# An antibody against a cyanobacterial gamma-glutamylcyclotransferase

The target is gamma-glutamylcyclotransferase from Cyanophyceae, possibly one domain of it: MRVFVYGTLKPGERFHQSYCADRLTSAQPAIARGQLFHLSLCGYPAMIVGDRQVRGFLLSFTEPSILSNLDWLEDYDPNSSPELNDYNRQEIEVFDTDGNSLGQAWAYIMNPERVRANGGIDLIDGWWEGNKY

The starting antibody Fv, with heavy (HC) and light (LC) chains each numbered sequentially: VH: EVKLVESGGGLVQPGGSLKLSCATSGFTLSRSTMYWVRQNSEKRLEWVAFIKPAASAIFYADIVKGRFTISRDNAKNTLYLQMSRLKSEDTAMYYCTRYEKSLDGETVYLNLDDDWGQGTLVTVSA VL: DIQMTQTTSSLSASLGDRVTISCRASQDVKNPLNWYQQKPDGTVKLLIFYASFRASGVPSRFSGSGSGTDYSLTISNLEQEDIATYFCQQDRTRPRTFGGGTKLEIL

In silico complex, binder last:
Amino acid sequence: MRVFVYGTLKPGERFHQSYCADRLTSAQPAIARGQLFHLSLCGYPAMIVGDRQVRGFLLSFTEPSILSNLDWLEDYDPNSSPELNDYNRQEIEVFDTDGNSLGQAWAYIMNPERVRANGGIDLIDGWWEGNKY
Amino acid sequence: EVKLVESGGGLVQPGGSLKLSCATSGFTLSRSTMYWVRQNSEKRLEWVAFIKPAASAIFYADIVKGRFTISRDNAKNTLYLQMSRLKSEDTAMYYCTRYEKSLDGETVYLNLDDDWGQGTLVTVSA
Amino acid sequence: DIQMTQTTSSLSASLGDRVTISCRASQDVKNPLNWYQQKPDGTVKLLIFYASFRASGVPSRFSGSGSGTDYSLTISNLEQEDIATYFCQQDRTRPRTFGGGTKLEIL
Repeated sequence: MRVFVYGTLKPGERFHQSYCADRLTSAQPAIARGQLFHLSLCGYPAMIVGDRQVRGFLLSFTEPSILSNLDWLEDYDPNSSPELNDYNRQEIEVFDTDGNSLGQAWAYIMNPERVRANGGIDLIDGWWEGNKY
Repeated sequence: EVKLVESGGGLVQPGGSLKLSCATSGFTLSRSTMYWVRQNSEKRLEWVAFIKPAASAIFYADIVKGRFTISRDNAKNTLYLQMSRLKSEDTAMYYCTRYEKSLDGETVYLNLDDDWGQGTLVTVSA
Repeated sequence: DIQMTQTTSSLSASLGDRVTISCRASQDVKNPLNWYQQKPDGTVKLLIFYASFRASGVPSRFSGSGSGTDYSLTISNLEQEDIATYFCQQDRTRPRTFGGGTKLEIL
């Protein structure tokens, strides 16, 4: 089970050490297609669907139960209409830093209208750092 | 210390209106998920409405949709519930709660901050 | 909606006893199952979250267990202050739903 992370769950970010480190089998730099924002009203990032580069990490886990924990943490309800969730979990294609496909991974994606409503600041280089905000 | 103090309850006739307030301190209201939860005379607890930090993230129980409005004033650290077209089944103790999921950096595990006020009684009676 | 059932509405026990309160869900909750204590004065506090984690300041005589659809709260070495009604609540799926409560009386 694999998850692309671009925010607080990235290695070196606030939640990664506490939530991910014991359960990982691997972590590697990865790129996904999309657009990354800092939500100035919330203090955390969001990725939307798009054609630019979002830089992050591909995390691999042995335990399928980790998705339920992440869904609870991200307040994602799979039984809700997507517009009722802040983030919706979907599979996306991820790439290594050389541009080779690494296949599909789960990611948490925000609706563009919600990004705008939360004061989204475009992160043109596709990289979020919690200590900058 | 976290504090949640509800007020604005009282006796009201069917079809009437009330505005509940929840004064908060000891946490950042703008970054917290906040609920109104009610308890009826049979002691059943049910959620009524909640508001998340993100803009436009407001949700209502079906039985109160169109009649109740949750809001907050982050500068005043106050959560509100405007209730209108009240019915006898809205009679309950109304609690303001904080419901904030996080990770504890020291324990490395999931954490939940789930704080409740003392409640304010709403009675809808002819 | 996930419906939560506490089939025991009331039970009596003595000081120092061990009691177990049960909660059953209509669907798999997958661990976000909380337990609350409501004192006679109406005060509500979180005891257990995510099936088995104790909330801050909760004595170790309170413990939670279970998985899937079946969950339990165990209170060991009952004390006078444990006179309360105990509610389970799931947060797997919106809306958050509560059990009907179990009132504990101490003889």

Every structure and binding outcome here is a computational prediction, and none has been measured.

## Around target Trp72 and Asp75

Judge the mutant with HC Ala57 to Asp and LC Pro32 to Tyr: does binding drop?

Prediction: No, it holds about steady, so the starting design stays. LC Tyr32 rests against target Trp72, as the proline did. HC Asp57 gains a salt bridge to target Arg114 but sits near the like charge of target Asp86. The pose shifts, trading contacts elsewhere, and gains and losses may cancel.

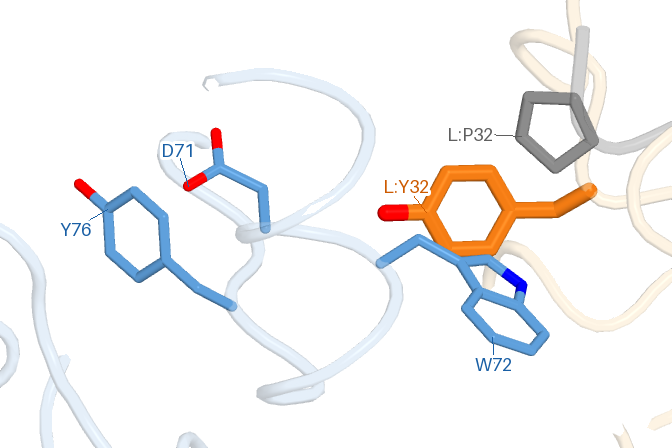
LC Pro32 to Tyr near target Asp71, Trp72 and Tyr76, with the old side chain gray, the new one orange and target residues blue. Only one of the repeated predictions is pictured each time, with dashes for its possible hydrogen bonds; the discussion ignores those that don't recur across predictions.

With HC Lys101 to Ile and HC Asp104 to Gln, is the mutant stronger or weaker than the best design so far?

Prediction: Much weaker, with no reliable bound structure. In CDR3, HC Lys101 lay against target Trp72, hydrogen-bonded to its backbone and paired with target Asp75. Isoleucine cannot supply that charge. HC Asp104 only grazed target Ser18, making the lysine the likelier loss.

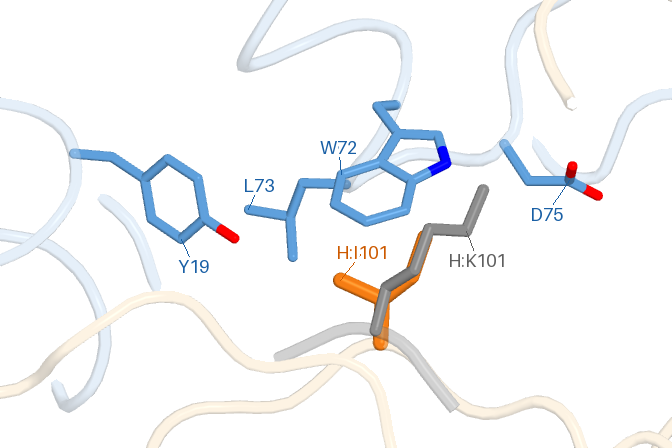
HC Lys101 to Ile near target Tyr19, Trp72, Leu73 and Asp75.

What are HC Lys52 to Leu and HC Leu112 to Thr likely to do to binding?

Prediction: Likely diminish it sharply, leaving no dependable pose. From CDR2, HC Lys52 bridged target Asp75 and Asp86, whereas HC Leu112 merely brushed target Trp72. Putting a hydrocarbon between two acids is the more plausible cost.

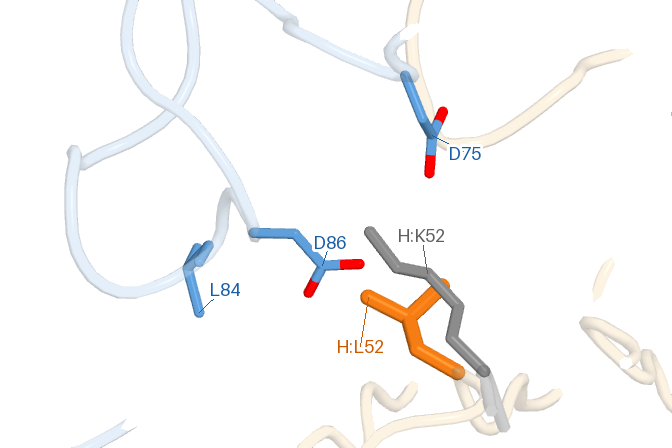
HC Lys52 to Leu, overlaid on the earlier pose, near target Asp75, Leu84 and Asp86.

Do HC Ser102 to Ile and LC Asp91 to Leu reduce binding?

Prediction: Yes, severely, and no convincing complex forms. LC Asp91, in CDR3, hydrogen-bonded to target Trp72, which a leucine side chain cannot do. HC Ser102 hardly reached target Leu73, but isoleucine might crowd its loop. Either mutation could be responsible.

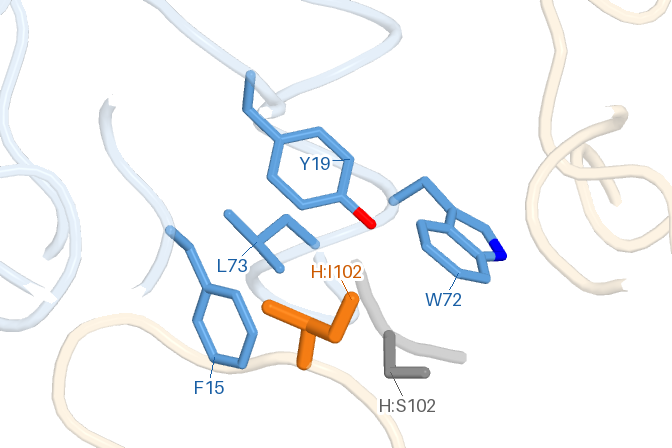
HC Ser102 to Ile near target Phe15, Tyr19, Trp72 and Leu73.

Judge the mutant with HC Ala57 to Glu and LC Asp91 to Lys: does binding drop?

Prediction: Yes, steeply, again without a trustworthy pose. HC Glu57 puts an acid where alanine skimmed target Asp86 and Arg114, though the mutant with aspartate there held steady. Both replacements of LC Asp91 accompany large drops, suggesting that this small acid suits its place beside target Trp72.

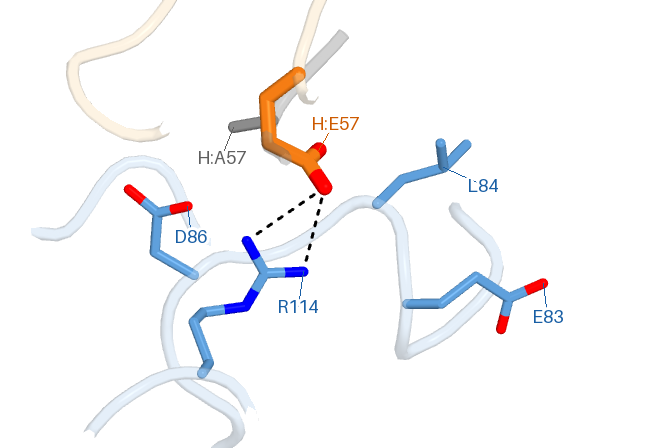
HC Ala57 to Glu near target Glu83, Leu84, Asp86 and Arg114.

## The target loop from Asp75 to Asp86 and its surroundings

Is the mutant with LC Thr93 to Tyr and LC Arg94 to Asn a stronger or weaker binder?

Prediction: Neither, about on par, and the starting design remains. LC Tyr93 packs against target Asp77 where threonine made a hydrogen bond. LC Asn94 gives up the arginine's bonds to target Asp75, Asp77 and Asn85. Nearby, LC Arg92 gains a salt bridge to target Asp71, which may compensate.

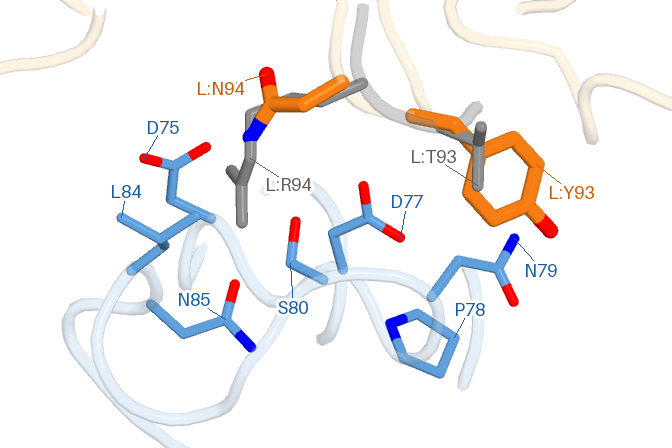
LC Thr93 to Tyr and Arg94 to Asn near target Asp75, Asp77, Ser80 and Asn85.

What are HC Ala55 to Pro and HC Leu103 to Val likely to do to binding?

Prediction: Likely enhance it, and both are carried forward. HC Pro55 keeps the alanine's contact with target Ala117, adds target Arg114 and may stiffen CDR2. HC Val103 keeps target Phe15 but releases Ser18 and Tyr19. HC Phe50 and Ala57 also settle against target Leu84. The credit cannot be divided between the mutations.

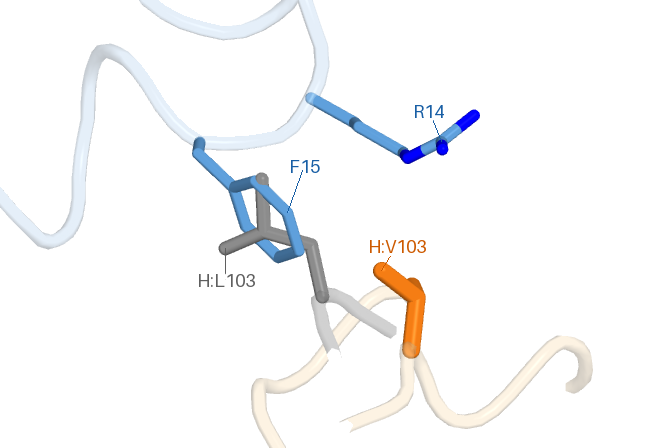
HC Leu103 to Val near target Arg14 and Phe15, with the old binder overlaid on the new pose.

Do HC Ala57 to Ile and HC Tyr99 to Leu reduce binding relative to this new best?

Prediction: Yes, they reduce it. HC Ile57 reaches beyond target Leu84 to Asp86 and Arg114, while HC Phe50 loses Leu84. HC Leu99 drops the tyrosine's faint contact with target Trp72. Greasy bulk beside charged residues may fit poorly, or the tyrosine may have supported its loop.

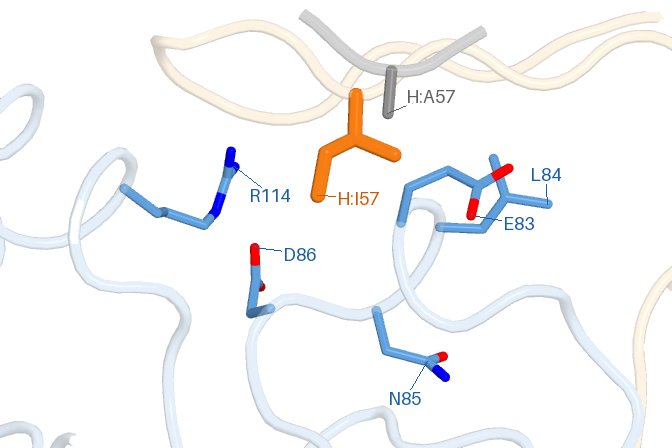
HC Ala57 to Ile near target Glu83, Leu84, Asp86 and Arg114.

Judge the mutant with HC Lys101 to Phe and LC Pro32 to Lys: does binding drop?

Prediction: Yes, drastically, with no credible pose. Both original residues lay against target Trp72. Phenylalanine could pack there but cannot replace the lysine's hydrogen bond, and LC Lys32 puts charge at a ring contact. As with isoleucine, losing the amine of HC Lys101 is a plausible cause.

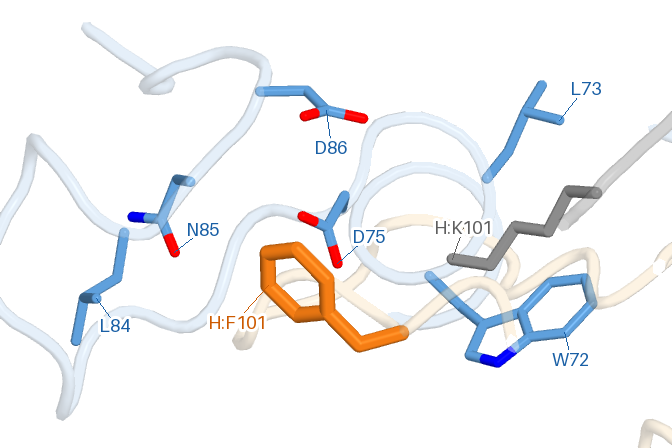
HC Lys101 to Phe, overlaid on the earlier pose, near target Trp72, Leu73 and Asp75.

With HC Leu110 to Thr and LC Arg94 to Gly, is the mutant stronger or weaker?

Prediction: Far weaker, and its placement is uncertain. HC Leu110 covered target Tyr19 and Trp72, while LC Arg94 engaged target Asp75, Asp77, Ser80, Leu84 and Asn85. An earlier mutant managed without this arginine, so lost leucine packing or glycine's flexibility may matter here.

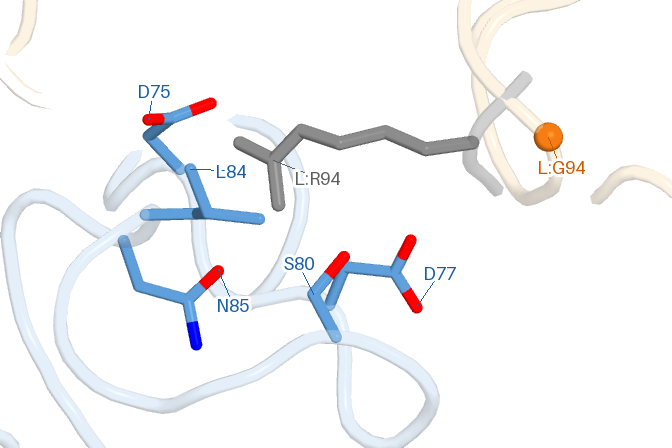
LC Arg94 to Gly, overlaid on the earlier pose, near target Asp75, Asp77, Ser80, Leu84 and Asn85.

## HC CDR3 and the target from Arg14 to Tyr19

What are HC Val108 to Asn and LC Lys30 to Tyr likely to do to binding?

Prediction: Likely enhance it, and both are kept. HC Val108 only grazed target Arg14, whereas Asn108 makes a backbone hydrogen bond to target Ser18. In CDR1, LC Tyr30 spreads the lysine's contact with target Ser68 to Ser65, a broad ring lying over small helix residues. Either change may help.

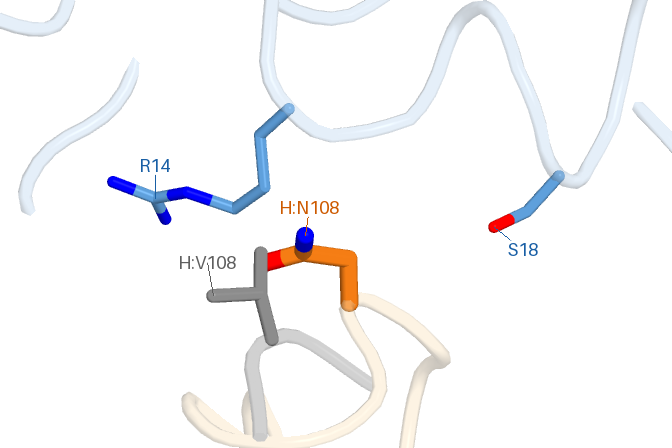
HC Val108 to Asn near target Arg14 and Ser18.

Do HC Pro55 to Lys and HC Leu110 to Ala reduce binding?

Prediction: Yes, they reduce it. HC Pro55 rested against target Glu113 and Arg114, but lysine finds no lasting partner. HC Ala110 retains target Phe15 and the backbone bond to Tyr19, yet falls short of Trp72 and Leu73. Lost packing at both sites probably contributes.

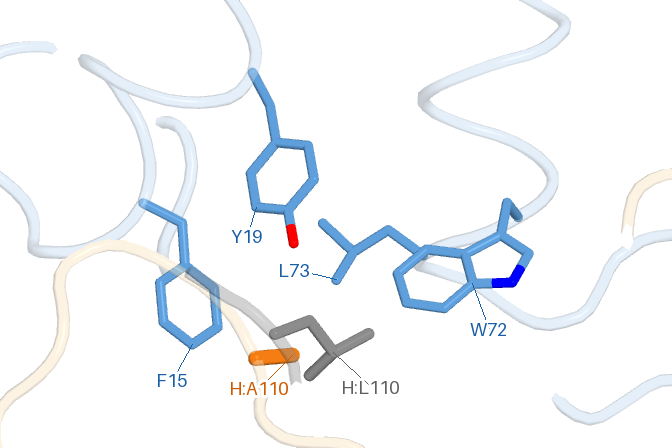
HC Leu110 to Ala near target Phe15, Tyr19, Trp72 and Leu73.

Judge the mutant with HC Val103 to Thr and LC Asn31 to Lys: does binding drop?

Prediction: No, it climbs, and this becomes the best design so far. HC Val103 packed against target Arg14 and Phe15. Threonine, similar in shape but more polar, keeps Phe15, adds target Tyr44 and bonds through its backbone to Arg14, as HC Gly105 now does too. LC residue 31 scarcely meets target Asn69 before or after, so the threonine seems the likelier contributor.

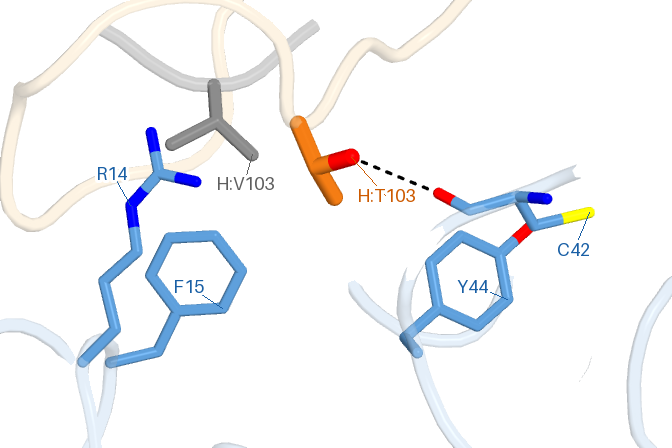
HC Val103 to Thr near target Arg14, Phe15, Cys42 and Tyr44.

## HC CDR2 and the target helix at Arg114

Is the mutant with HC Ala54 to Leu and LC Arg96 to Tyr a stronger or weaker binder?

Prediction: Weaker. HC Leu54 keeps the backbone bonds to target Arg114 and Asn118, but its packing moves from Ala117 to Asn118. LC Tyr96 brushes target Asp75, where arginine had no stable contact. HC Thr103 loses its hold on target Tyr44 and its bond to Arg14, which may explain the drop.

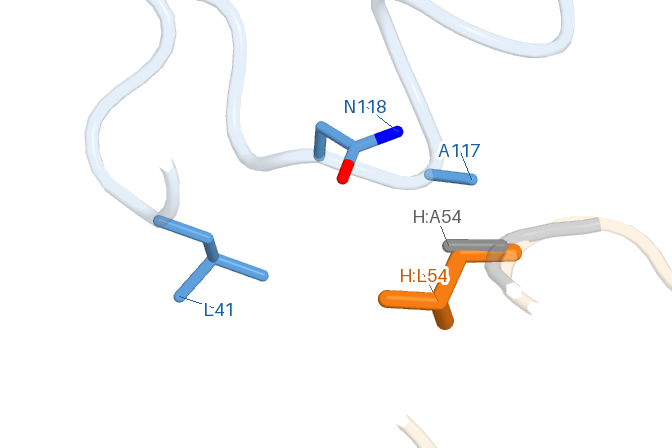
HC Ala54 to Leu near target Leu41, Ala117 and Asn118.

What are HC Ile58 to Pro and HC Thr103 to Val likely to do to binding?

Prediction: Likely diminish it greatly. HC Val103 forfeits the bond to target Arg14 and the contact with Tyr44. HC residue 58 hardly touches target Leu84 either way, but HC Phe50 and Ala57 lose Leu84, and HC Pro53 loses its bond to target Arg114. Proline may be distorting CDR2.

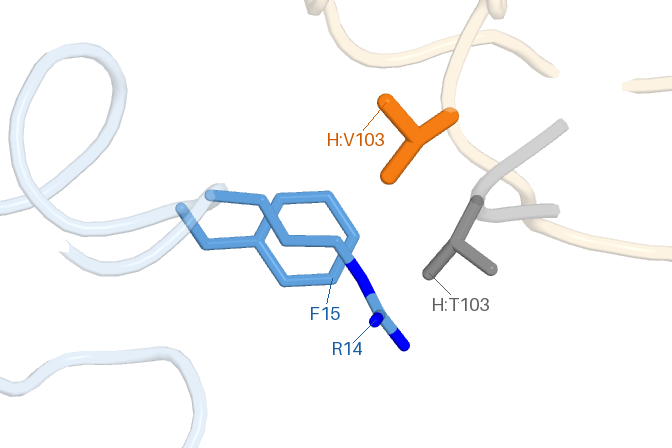
HC Thr103 to Val near target Arg14 and Phe15, with the old binder overlaid on the new pose.

Do HC Ala54 to Leu and HC Glu100 to Asp reduce binding?

Prediction: No, binding roughly holds, though neither is kept. HC Leu54 preserves the backbone bonds and packs against both target Ala117 and Asn118, while HC Arg31 loses its bond to Asn118. Neither acid at HC position 100 makes a steady contact. The leucine looks tolerable, so LC Tyr96 may account for the earlier decline.

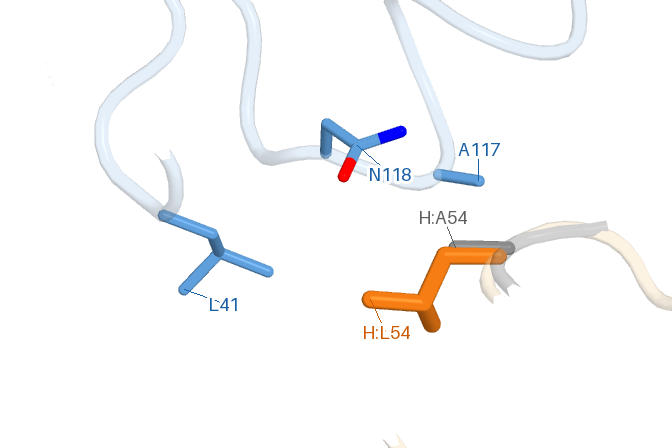
HC Ala54 to Leu beside target Leu41, Ala117 and Asn118.

Judge the mutant with HC Ala54 to Leu and HC Ile58 to Pro: does binding drop?

Prediction: Yes, heavily. HC Leu54 packs against target Leu41 and Asn118, and HC Pro58 leaves the target. Once again, HC Pro53 loses target Arg114 and HC Ala57 loses target Leu84. Since the leucine was just tolerated, a proline-induced change in the backbone is the likelier cause.

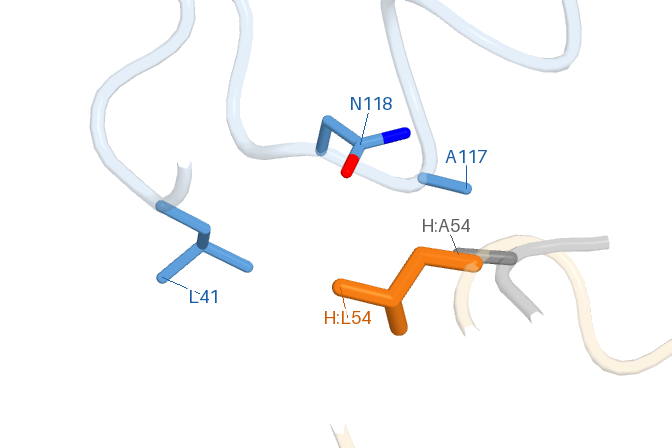
HC Ala54 to Leu with target Leu41, Ala117 and Asn118.

## What this target wants

The best design overall carries HC Pro55, Thr103 and Asn108 with LC Tyr30 and Lys31. It has a confidently modelled interface and is predicted to bind far better than the start: VH: EVKLVESGGGLVQPGGSLKLSCATSGFTLSRSTMYWVRQNSEKRLEWVAFIKPAPSAIFYADIVKGRFTISRDNAKNTLYLQMSRLKSEDTAMYYCTRYEKSTDGETNYLNLDDDWGQGTLVTVSA VL: DIQMTQTTSSLSASLGDRVTISCRASQDVYKPLNWYQQKPDGTVKLLIFYASFRASGVPSRFSGSGSGTDYSLTISNLEQEDIATYFCQQDRTRPRTFGGGTKLEIL

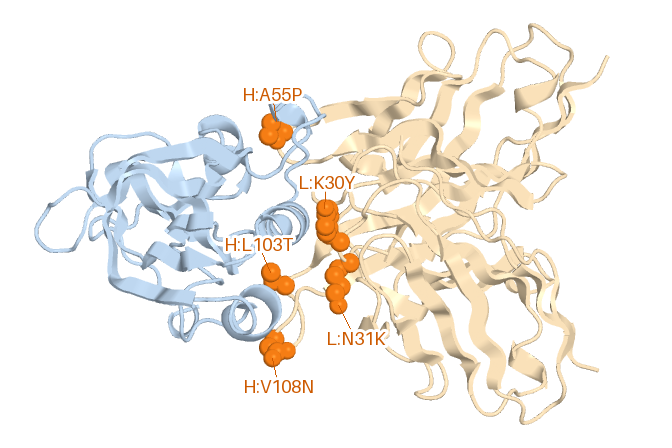
The whole final complex, with the target pale blue, the binder pale orange and side chains that differ from the start as orange spheres.

Because mutations came in pairs, individual preferences remain inferences. The predictions favor surrounding target Trp72 with both packing and hydrogen bonds, from HC Lys101, HC Leu110 and LC Asp91. They favor positive charge at HC positions 52 and 101, facing target Asp75 and, for Lys52, Asp86. LC Arg94 joins that network but appears more replaceable.

Along target Arg14 to Tyr19, they favor modest polar residues, HC Thr103 and Asn108, in a loop that offers backbone hydrogen bonds. At the edges, they favor HC Pro55 against target Arg114, LC Tyr30 over target Ser65 and Ser68, and a small HC Ala57 sharing target Leu84 with HC Phe50.

They weigh against hydrophobic replacements for the two HC lysines, leucine or lysine at LC position 91, shrinking HC Leu110, and proline at HC position 58.